Researcher: The target is a thioesterase domain-containing protein from Cellulosimicrobium composti: MGSTGVQGTMLHCFHHAGGDRRAFRHWARLGPQVRVVAYDDDASGPEPIVATARRWWRGVPDPSGVYYGHSMGALVAYEAAAAAESLGGVGPRAVVLGAPPGRHARRCLDRVGGRPTDRLTRDLARVRRYVPSRAALRVPVHVVRGTLDDVVGEADALEWTARGGPGSRHHRLPGAGHLFHHVPDDVLTDLVRAVAATPTGPDALVGPDASDGPDALAGLDALVTDRGSAGAVA

The starting nanobody, numbered sequentially along its chain, is: EVQLVESGGGLVQAGGSLRLSCAASGSISGIRLMGWYRQAPGKQRVVVASINSAGRTEYSNSVKGRFTISRDNAKNTVYLQMNSLKPEDTAVYYCWLEDSGYIAYWGQGTQVTVSS

Backbone model:
Amino acid sequence: MGSTGVQGTMLHCFHHAGGDRRAFRHWARLGPQVRVVAYDDDASGPEPIVATARRWWRGVPDPSGVYYGHSMGALVAYEAAAAAESLGGVGPRAVVLGAPPGRHARRCLDRVGGRPTDRLTRDLARVRRYVPSRAALRVPVHVVRGTLDDVVGEADALEWTARGGPGSRHHRLPGAGHLFHHVPDDVLTDLVRAVAATPTGPDALVGPDASDGPDALAGLDALVTDRGSAGAVA
Amino acid sequence: EVQLVESGGGLVQAGGSLRLSCAASGSISGIRLMGWYRQAPGKQRVVVASINSAGRTEYSNSVKGRFTISRDNAKNTVYLQMNSLKPEDTAVYYCWLEDSGYIAYWGQGTQVTVSS
Repeated sequence: MGSTGVQGTMLHCFHHAGGDRRAFRHWARLGPQVRVVAYDDDASGPEPIVATARRWWRGVPDPSGVYYGHSMGALVAYEAAAAAESLGGVGPRAVVLGAPPGRHARRCLDRVGGRPTDRLTRDLARVRRYVPSRAALRVPVHVVRGTLDDVVGEADALEWTARGGPGSRHHRLPGAGHLFHHVPDDVLTDLVRAVAATPTGPDALVGPDASDGPDALAGLDALVTDRGSAGAVA
Repeated sequence: EVQLVESGGGLVQAGGSLRLSCAASGSISGIRLMGWYRQAPGKQRVVVASINSAGRTEYSNSVKGRFTISRDNAKNTVYLQMNSLKPEDTAVYYCWLEDSGYIAYWGQGTQVTVSS
């Protein structure tokens, strides 16, 4: 895989409900080995998150690298990776989900203090109606949660961690709240760099040409044993 | 529209104390979380202390036992009591908050300098 150290690994970033790509303006400091590209969610009306993610995946020139999504954007990132796996196309080597709302949290997001913008109201309705299109991804899922996040709890994070392939892990950010992606600290940036450097490419899932037999599953045993240790240093 | 104003920074000798304040003003719909980051010369910002609307606190390991965060909800103000200060605590300290509309705000920062 020493193909493009000059270009760095692409990091595709998806913002939270009510936000825009400027939420990631401080992420360029991840350095030259990580090329950050952030996207505005341009859904019209009540477009389902799955549809938004599939439209993005089909239209982006290079859907490889790593996806980072925050809150609503975590759902978009997960579904974009799911689109790649379901449609047999190029996808990410791993997905990082920042503050992803689980089933319970998604139902509780309809209560917003103050007078929410039309954009936030639209986006929260899309989150509330969301149902994952797949039970799990084949690629690793890294869940990142602020320890003071009053929207996404530990149970939500464990729910999402369980939807990833071998090497998936839950990471805590001490003292961070729900919107930690605006100012990523050293713990978060170190994690993203480590994930971007990890060679978990297209071989992560052994295909049926291994005779559909136990040999394909033998490779998966190794992946399962690596899940807990892969993020121990980060 | 919402503005965060930090105060209380300055120069202090090692072993001394300072109290930082950060007041939120403007049209704010409620505060879910407040806290402090710091940025030392040549380094990135790191979380120092945070406090949520229920009063739960978190501290970085480097300040536990020396710093205490508190908030006054009526004044939309967060405080950072910094005791037993060390030269390593020298940094610009930034206050931040997350409001009930899920918008994050940061202050301009206040310099804390701890001389040996």

Modeller: Every structure and effect on binding described here is computed rather than measured.

Researcher: What happens with tyrosine in place of Ser100 and phenylalanine in place of Gly101, in the binder's CDR3?

Modeller: The pair is predicted to weaken binding greatly, so the starting design remains our reference. Ser100 rests against target Gly113, and Gly101 grazes that loop. Two rings may crowd it, but the variant has no reliable pose to confirm this.

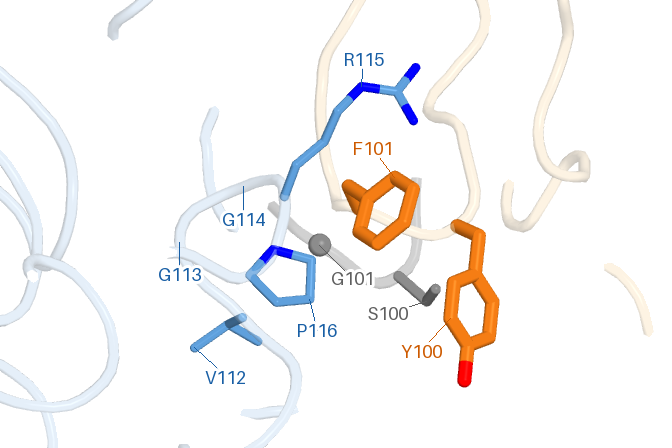
Tyrosine in place of Ser100 and phenylalanine in place of Gly101, with old side chains gray, new ones orange and target Val112 to Pro116 blue. These views use one predicted model apiece and draw its polar contacts as dashes; the text counts only contacts that most of the models share.

Researcher: And isoleucine in place of Arg56, in CDR2, with tyrosine in place of Gly101?

Modeller: Predicted binding weakens sharply. Arg56 normally hydrogen-bonds to the backbone of target Thr147, which isoleucine's side chain cannot do. With no dependable placement of the variant, either edit could be responsible.

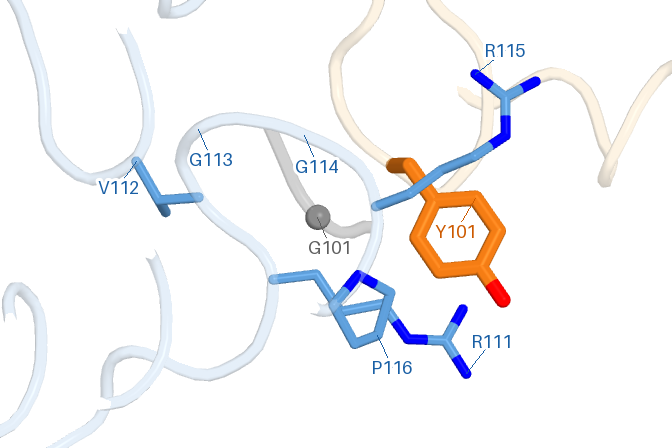
Tyrosine in place of Gly101, with target Arg111 to Pro116.

Researcher: What about glutamate in place of Arg32, in CDR1, and glutamine in place of Glu98, in CDR3?

Modeller: These are also expected to weaken binding greatly. Arg32 forms a salt bridge with target Asp150, which glutamate could repel. Glu98 hydrogen-bonds to the backbone of target His178 and Leu179, where a neutral amide may hold less well. The new pose is uncertain.

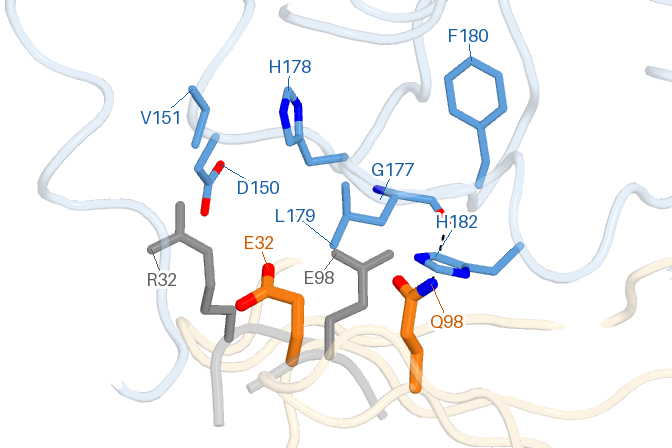
Glutamate in place of Arg32 and glutamine in place of Glu98, with target Asp150, His178 and Leu179.

Researcher: Next comes asparagine in place of both Leu33 and Tyr102, arginine in place of Ser53, and threonine in place of Gly101.

Modeller: This trial is predicted to weaken binding. The pose shifts, and binder position 33 now only brushes target Leu148. Position 102 trades packing against target Val112 and Val151 for contact with Leu120 and a hydrogen bond to the Ala17 backbone. Binder Arg53 and Thr101 find no firm partners, so lost hydrophobic contact may be the cost.

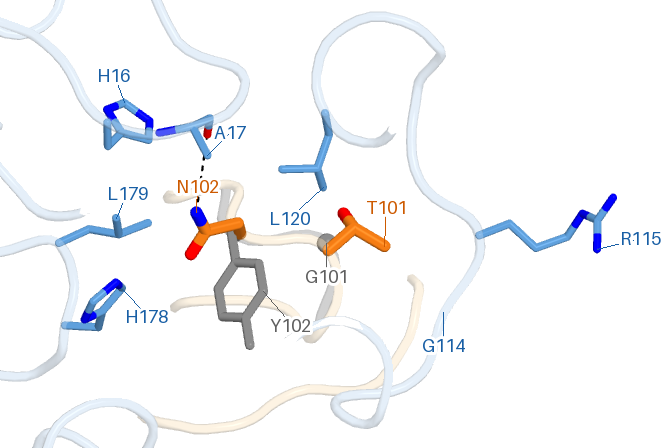
Asparagine in place of Tyr102 and threonine in place of Gly101, with target Ala17, Arg115 and Leu120.

Researcher: Within CDR3, how about valine in place of Tyr102 and tyrosine in place of Ala104?

Modeller: Modelled binding weakens. Ala104 touches target His182, and in a shifted pose tyrosine also reaches Leu179 and Val183. Binder Val102 meets target Leu120 instead of Val112 and Val151. Even with added framework contacts, the gains perhaps fail to offset losing the ring at 102.

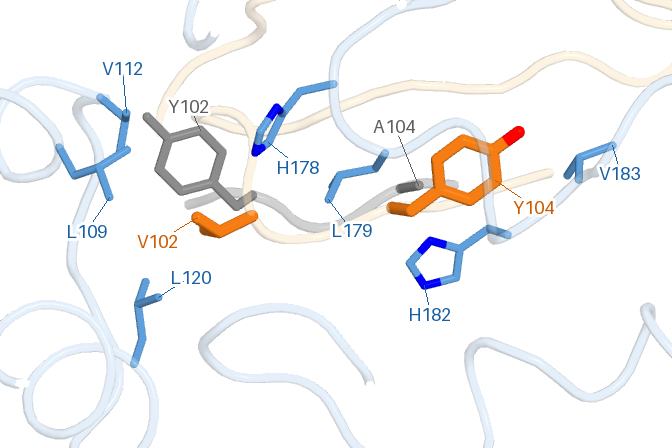
Valine in place of Tyr102 and tyrosine in place of Ala104, with target Leu120, Leu179, His182 and Val183.

Researcher: And aspartate in place of Glu58, in CDR2, with leucine in place of Gly101?

Modeller: They are predicted to weaken binding severely. Glu58 lies against target Leu148 and Gly175, and the shorter aspartate may not reach. No trustworthy pose emerges, and the leucine could equally be at fault.

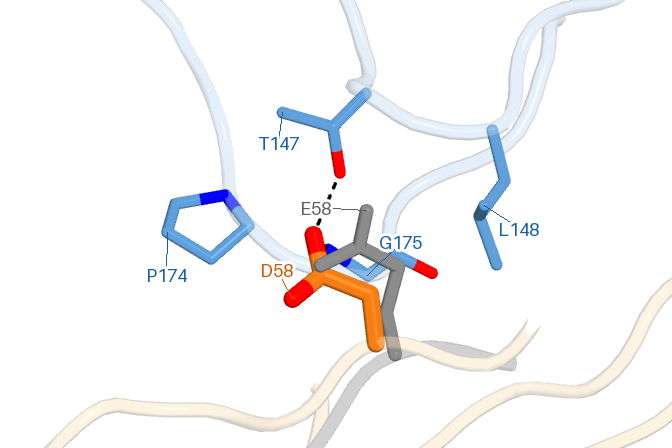
Aspartate in place of Glu58, with target Thr147, Leu148 and Gly175.

Researcher: Staying in CDR2, what about arginine in place of Ser53 and asparagine in place of Ala54?

Modeller: This pair is predicted to strengthen binding and becomes the reference. Neither original residue has a lasting contact. Arg53 now forms a salt bridge with target Asp150, a plausible source of the gain, although the same edit made no bridge earlier. Asn54 stays free. The pose also shifts, bringing framework Tyr37 and Arg45 against target Val183.

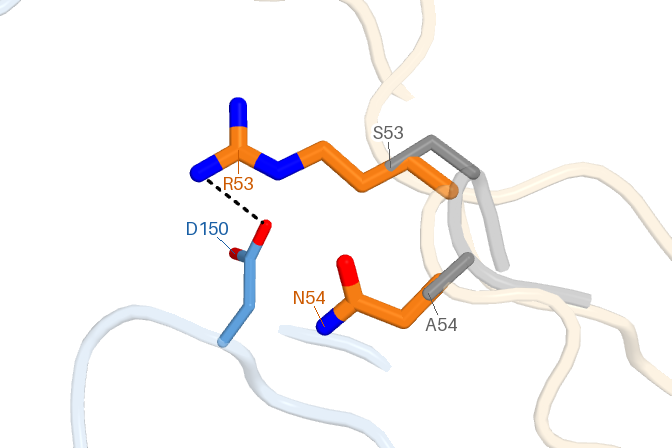
Arginine in place of Ser53 and asparagine in place of Ala54, with target Asp150.

Researcher: What follows from tyrosine in place of Arg32 and isoleucine in place of Gly101?

Modeller: Predicted binding strengthens, and both edits join the reference. Position 32 exchanges its salt bridge with target Asp150 for packing against Val151. Ile101 settles against target Val112 and Gly114, where glycine offered little. As the pose moves, binder Asn52 hydrogen-bonds to the target's Leu148 backbone, and binder Asn54 to target Asp150. Covering the two valines may help, but neither edit is isolated.

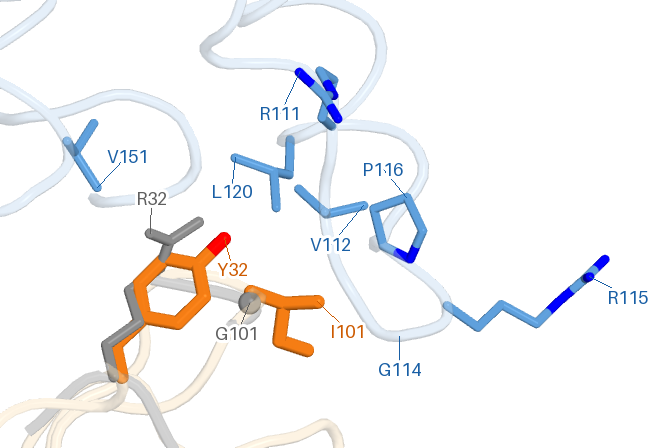
Tyrosine in place of Arg32 and isoleucine in place of Gly101, with target Val112, Gly114 and Val151.

Researcher: Now take tyrosine in place of Ser29, leucine in place of Ser50, valine in place of Asn52 and serine in place of Ile101.

Modeller: Together they are expected to weaken binding greatly. Ser50 and Asn52 hydrogen-bond to the target backbone at Gly175 and Leu148, which nonpolar side chains cannot do. Serine also offers target Val112 less surface than isoleucine, while binder Ser29 had only glancing contacts. Without a credible pose, the cause stays open.

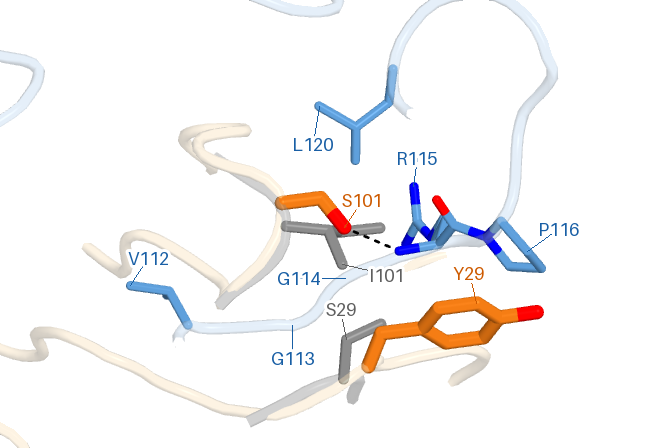
Serine in place of Ile101 and tyrosine in place of Ser29, with target Val112 to Pro116.

Researcher: What about asparagine in place of both Leu33 and Ser100?

Modeller: Computed binding weakens sharply. In the reference, Leu33 sits against target Leu148 and Ser100 skims target Val112 to Gly114. Losing the contact between leucines could matter, though the variant cannot be placed reliably.

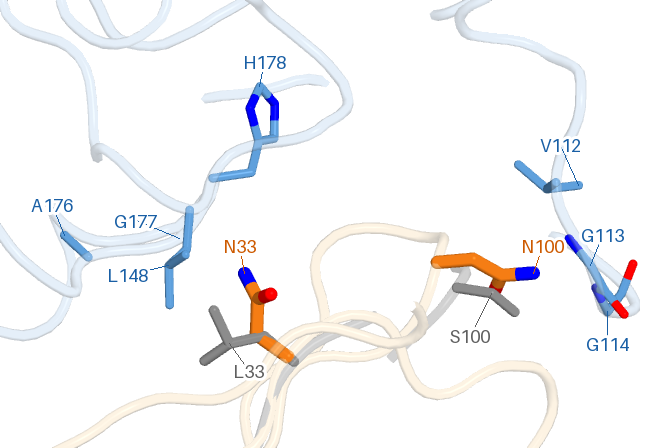
Asparagine in place of Leu33 and Ser100, overlaid on the reference pose, with target Gly113 and Leu148.

Researcher: And asparagine in place of Leu33 with lysine in place of Arg56?

Modeller: That too is predicted to weaken binding greatly. Both original residues lean on target Leu148. Lysine keeps the charge but may not reproduce arginine's hydrogen bond to the target's Thr147 backbone. The pose is again unresolved.

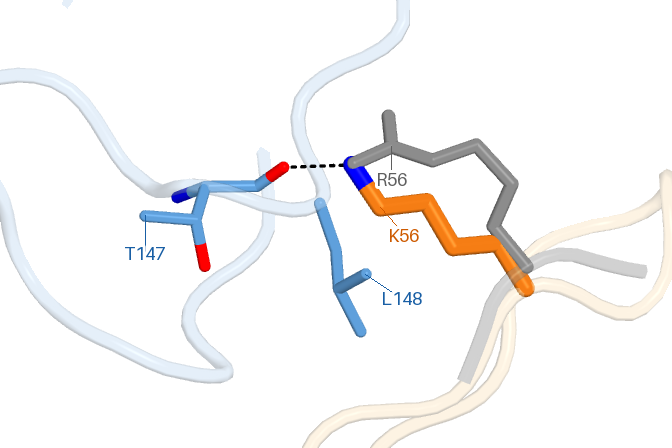
Lysine in place of Arg56, with target Thr147 and Leu148.

Researcher: How do phenylalanine in place of Leu33 and methionine in place of Asn52 fare?

Modeller: They weaken predicted binding by a wide margin. Both touch target Leu148, and Phe33 also reaches target Ala176 and Gly177. However, binder positions 52, 54 and 102 lose their hydrogen bonds, which the added hydrophobic bulk apparently cannot replace.

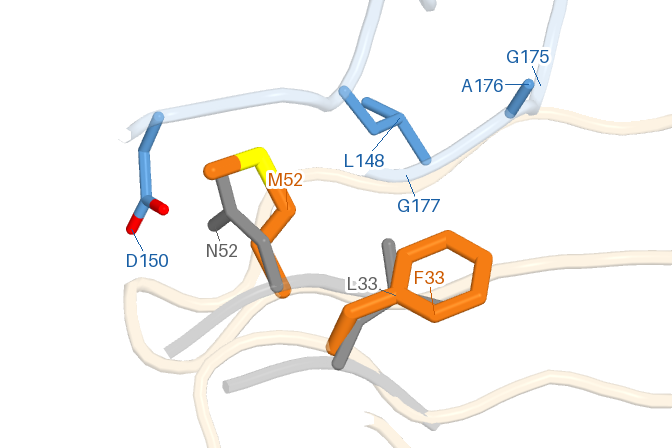
Phenylalanine in place of Leu33 and methionine in place of Asn52, with target Leu148, Asp150 and Ala176.

Researcher: What about valine in place of Ile31, in CDR1, and asparagine in place of Tyr102?

Modeller: Binding is predicted to weaken greatly. Position 31 has no stable contact either way. The reference's Tyr102 nestles among target Leu109, Leu120, Leu124 and His178, hydrogen-bonding to the Leu109 backbone. Asparagine bonds to target His16 and Ala17 instead, but probably fills this leucine-rich patch poorly.

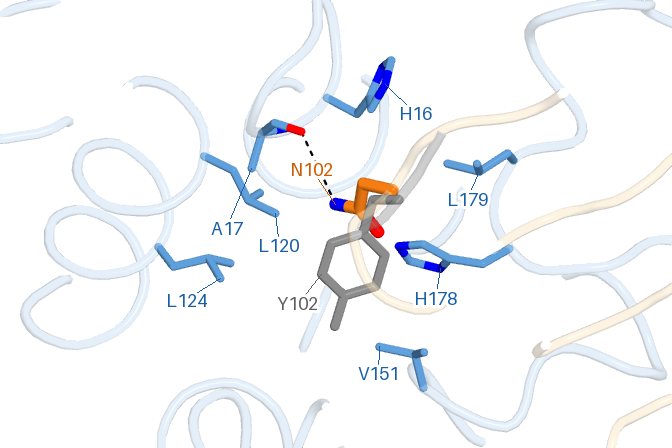
Asparagine in place of Tyr102, with target His16, Ala17, Leu120 and Leu124.

Researcher: And arginine in place of Tyr32, with phenylalanine in place of Ile103 in CDR3?

Modeller: Modelled binding weakens. Arg32 regains the salt bridge with target Asp150, and Phe103 meets target Thr117, whereas isoleucine only grazed Leu179. But tyrosine's packing on target Val151 goes, and the shifted pose loses the hydrogen bonds from binder Asn52 and Asn54, which may outweigh those gains.

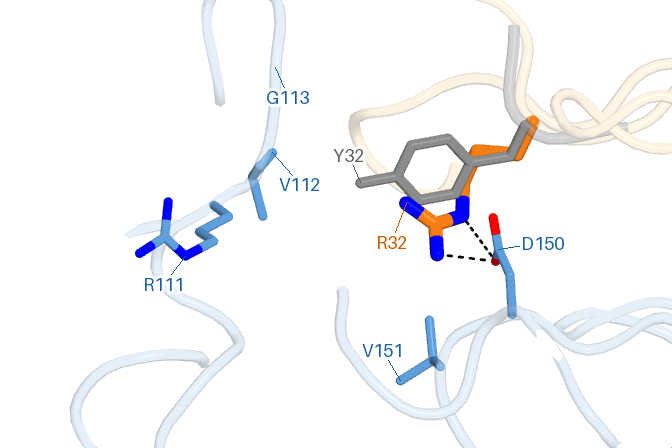
Arginine in place of Tyr32, with target Val112, Asp150 and Val151.

Researcher: What happens with asparagine in place of both Leu33 and Ser100, alanine in place of Met34, and glutamate in place of Asp99?

Modeller: This trial is predicted to strengthen binding, and all four edits are kept. The new asparagines touch the target only lightly, but the pose shifts, so binder Glu98 gains packing against target His178, and binder Ile101 against target Val151. The asparagines alone fared badly, so the edits at 34 and 99, singly or together, make the difference. Neither position has a steady contact before or after, so the contacts don't explain it; altered loop shape is one possibility.

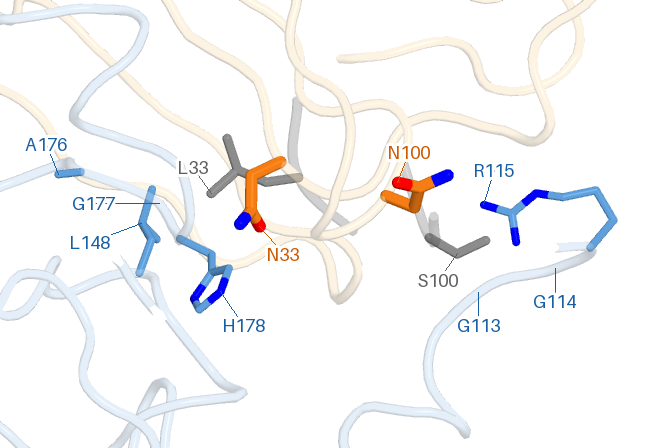
Asparagine in place of Leu33 and Ser100, with target Arg115, Leu148, Gly177 and His178.

Researcher: Which design is best overall?

Modeller: That one, predicted to bind far more strongly than the start: EVQLVESGGGLVQAGGSLRLSCAASGSISGIYNAGWYRQAPGKQRVVVASINRNGRTEYSNSVKGRFTISRDNAKNTVYLQMNSLKPEDTAVYYCWLEENIYIAYWGQGTQVTVSS

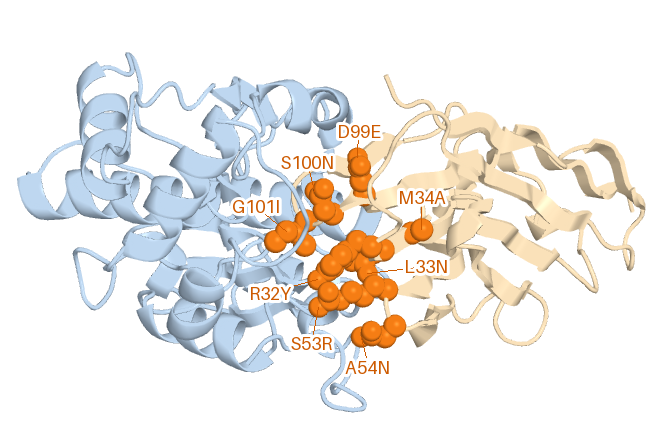
The whole final complex, with the target pale blue, the binder pale orange and side chains that differ from the start as orange spheres.

Researcher: What does this target want from a binder?

Modeller: The predictions favor arginine at binder position 53 and tyrosine at 32 around target Asp150, isoleucine at 101 against target Val112 and Val151, and tyrosine at 102 against target Leu120 and Leu124. They retain hydrogen bonds to the target backbone: binder Ser50 and Glu58 to Gly175, Arg56 to Thr147, and Glu98 to His178 and Leu179. Binder Tyr37, Ala104 and Trp106 supply nonpolar surface for target His182 and Val183.

They disfavor combinations that swap CDR2's hydrogen-bonding residues for hydrophobic ones, shrink Tyr102, or put an acid at 32 or a ring at 101. Even leucine at 101 appears in a losing pair, so shape may matter as well as hydrophobicity. Every trial combines edits, and each preference may depend on the surrounding residues.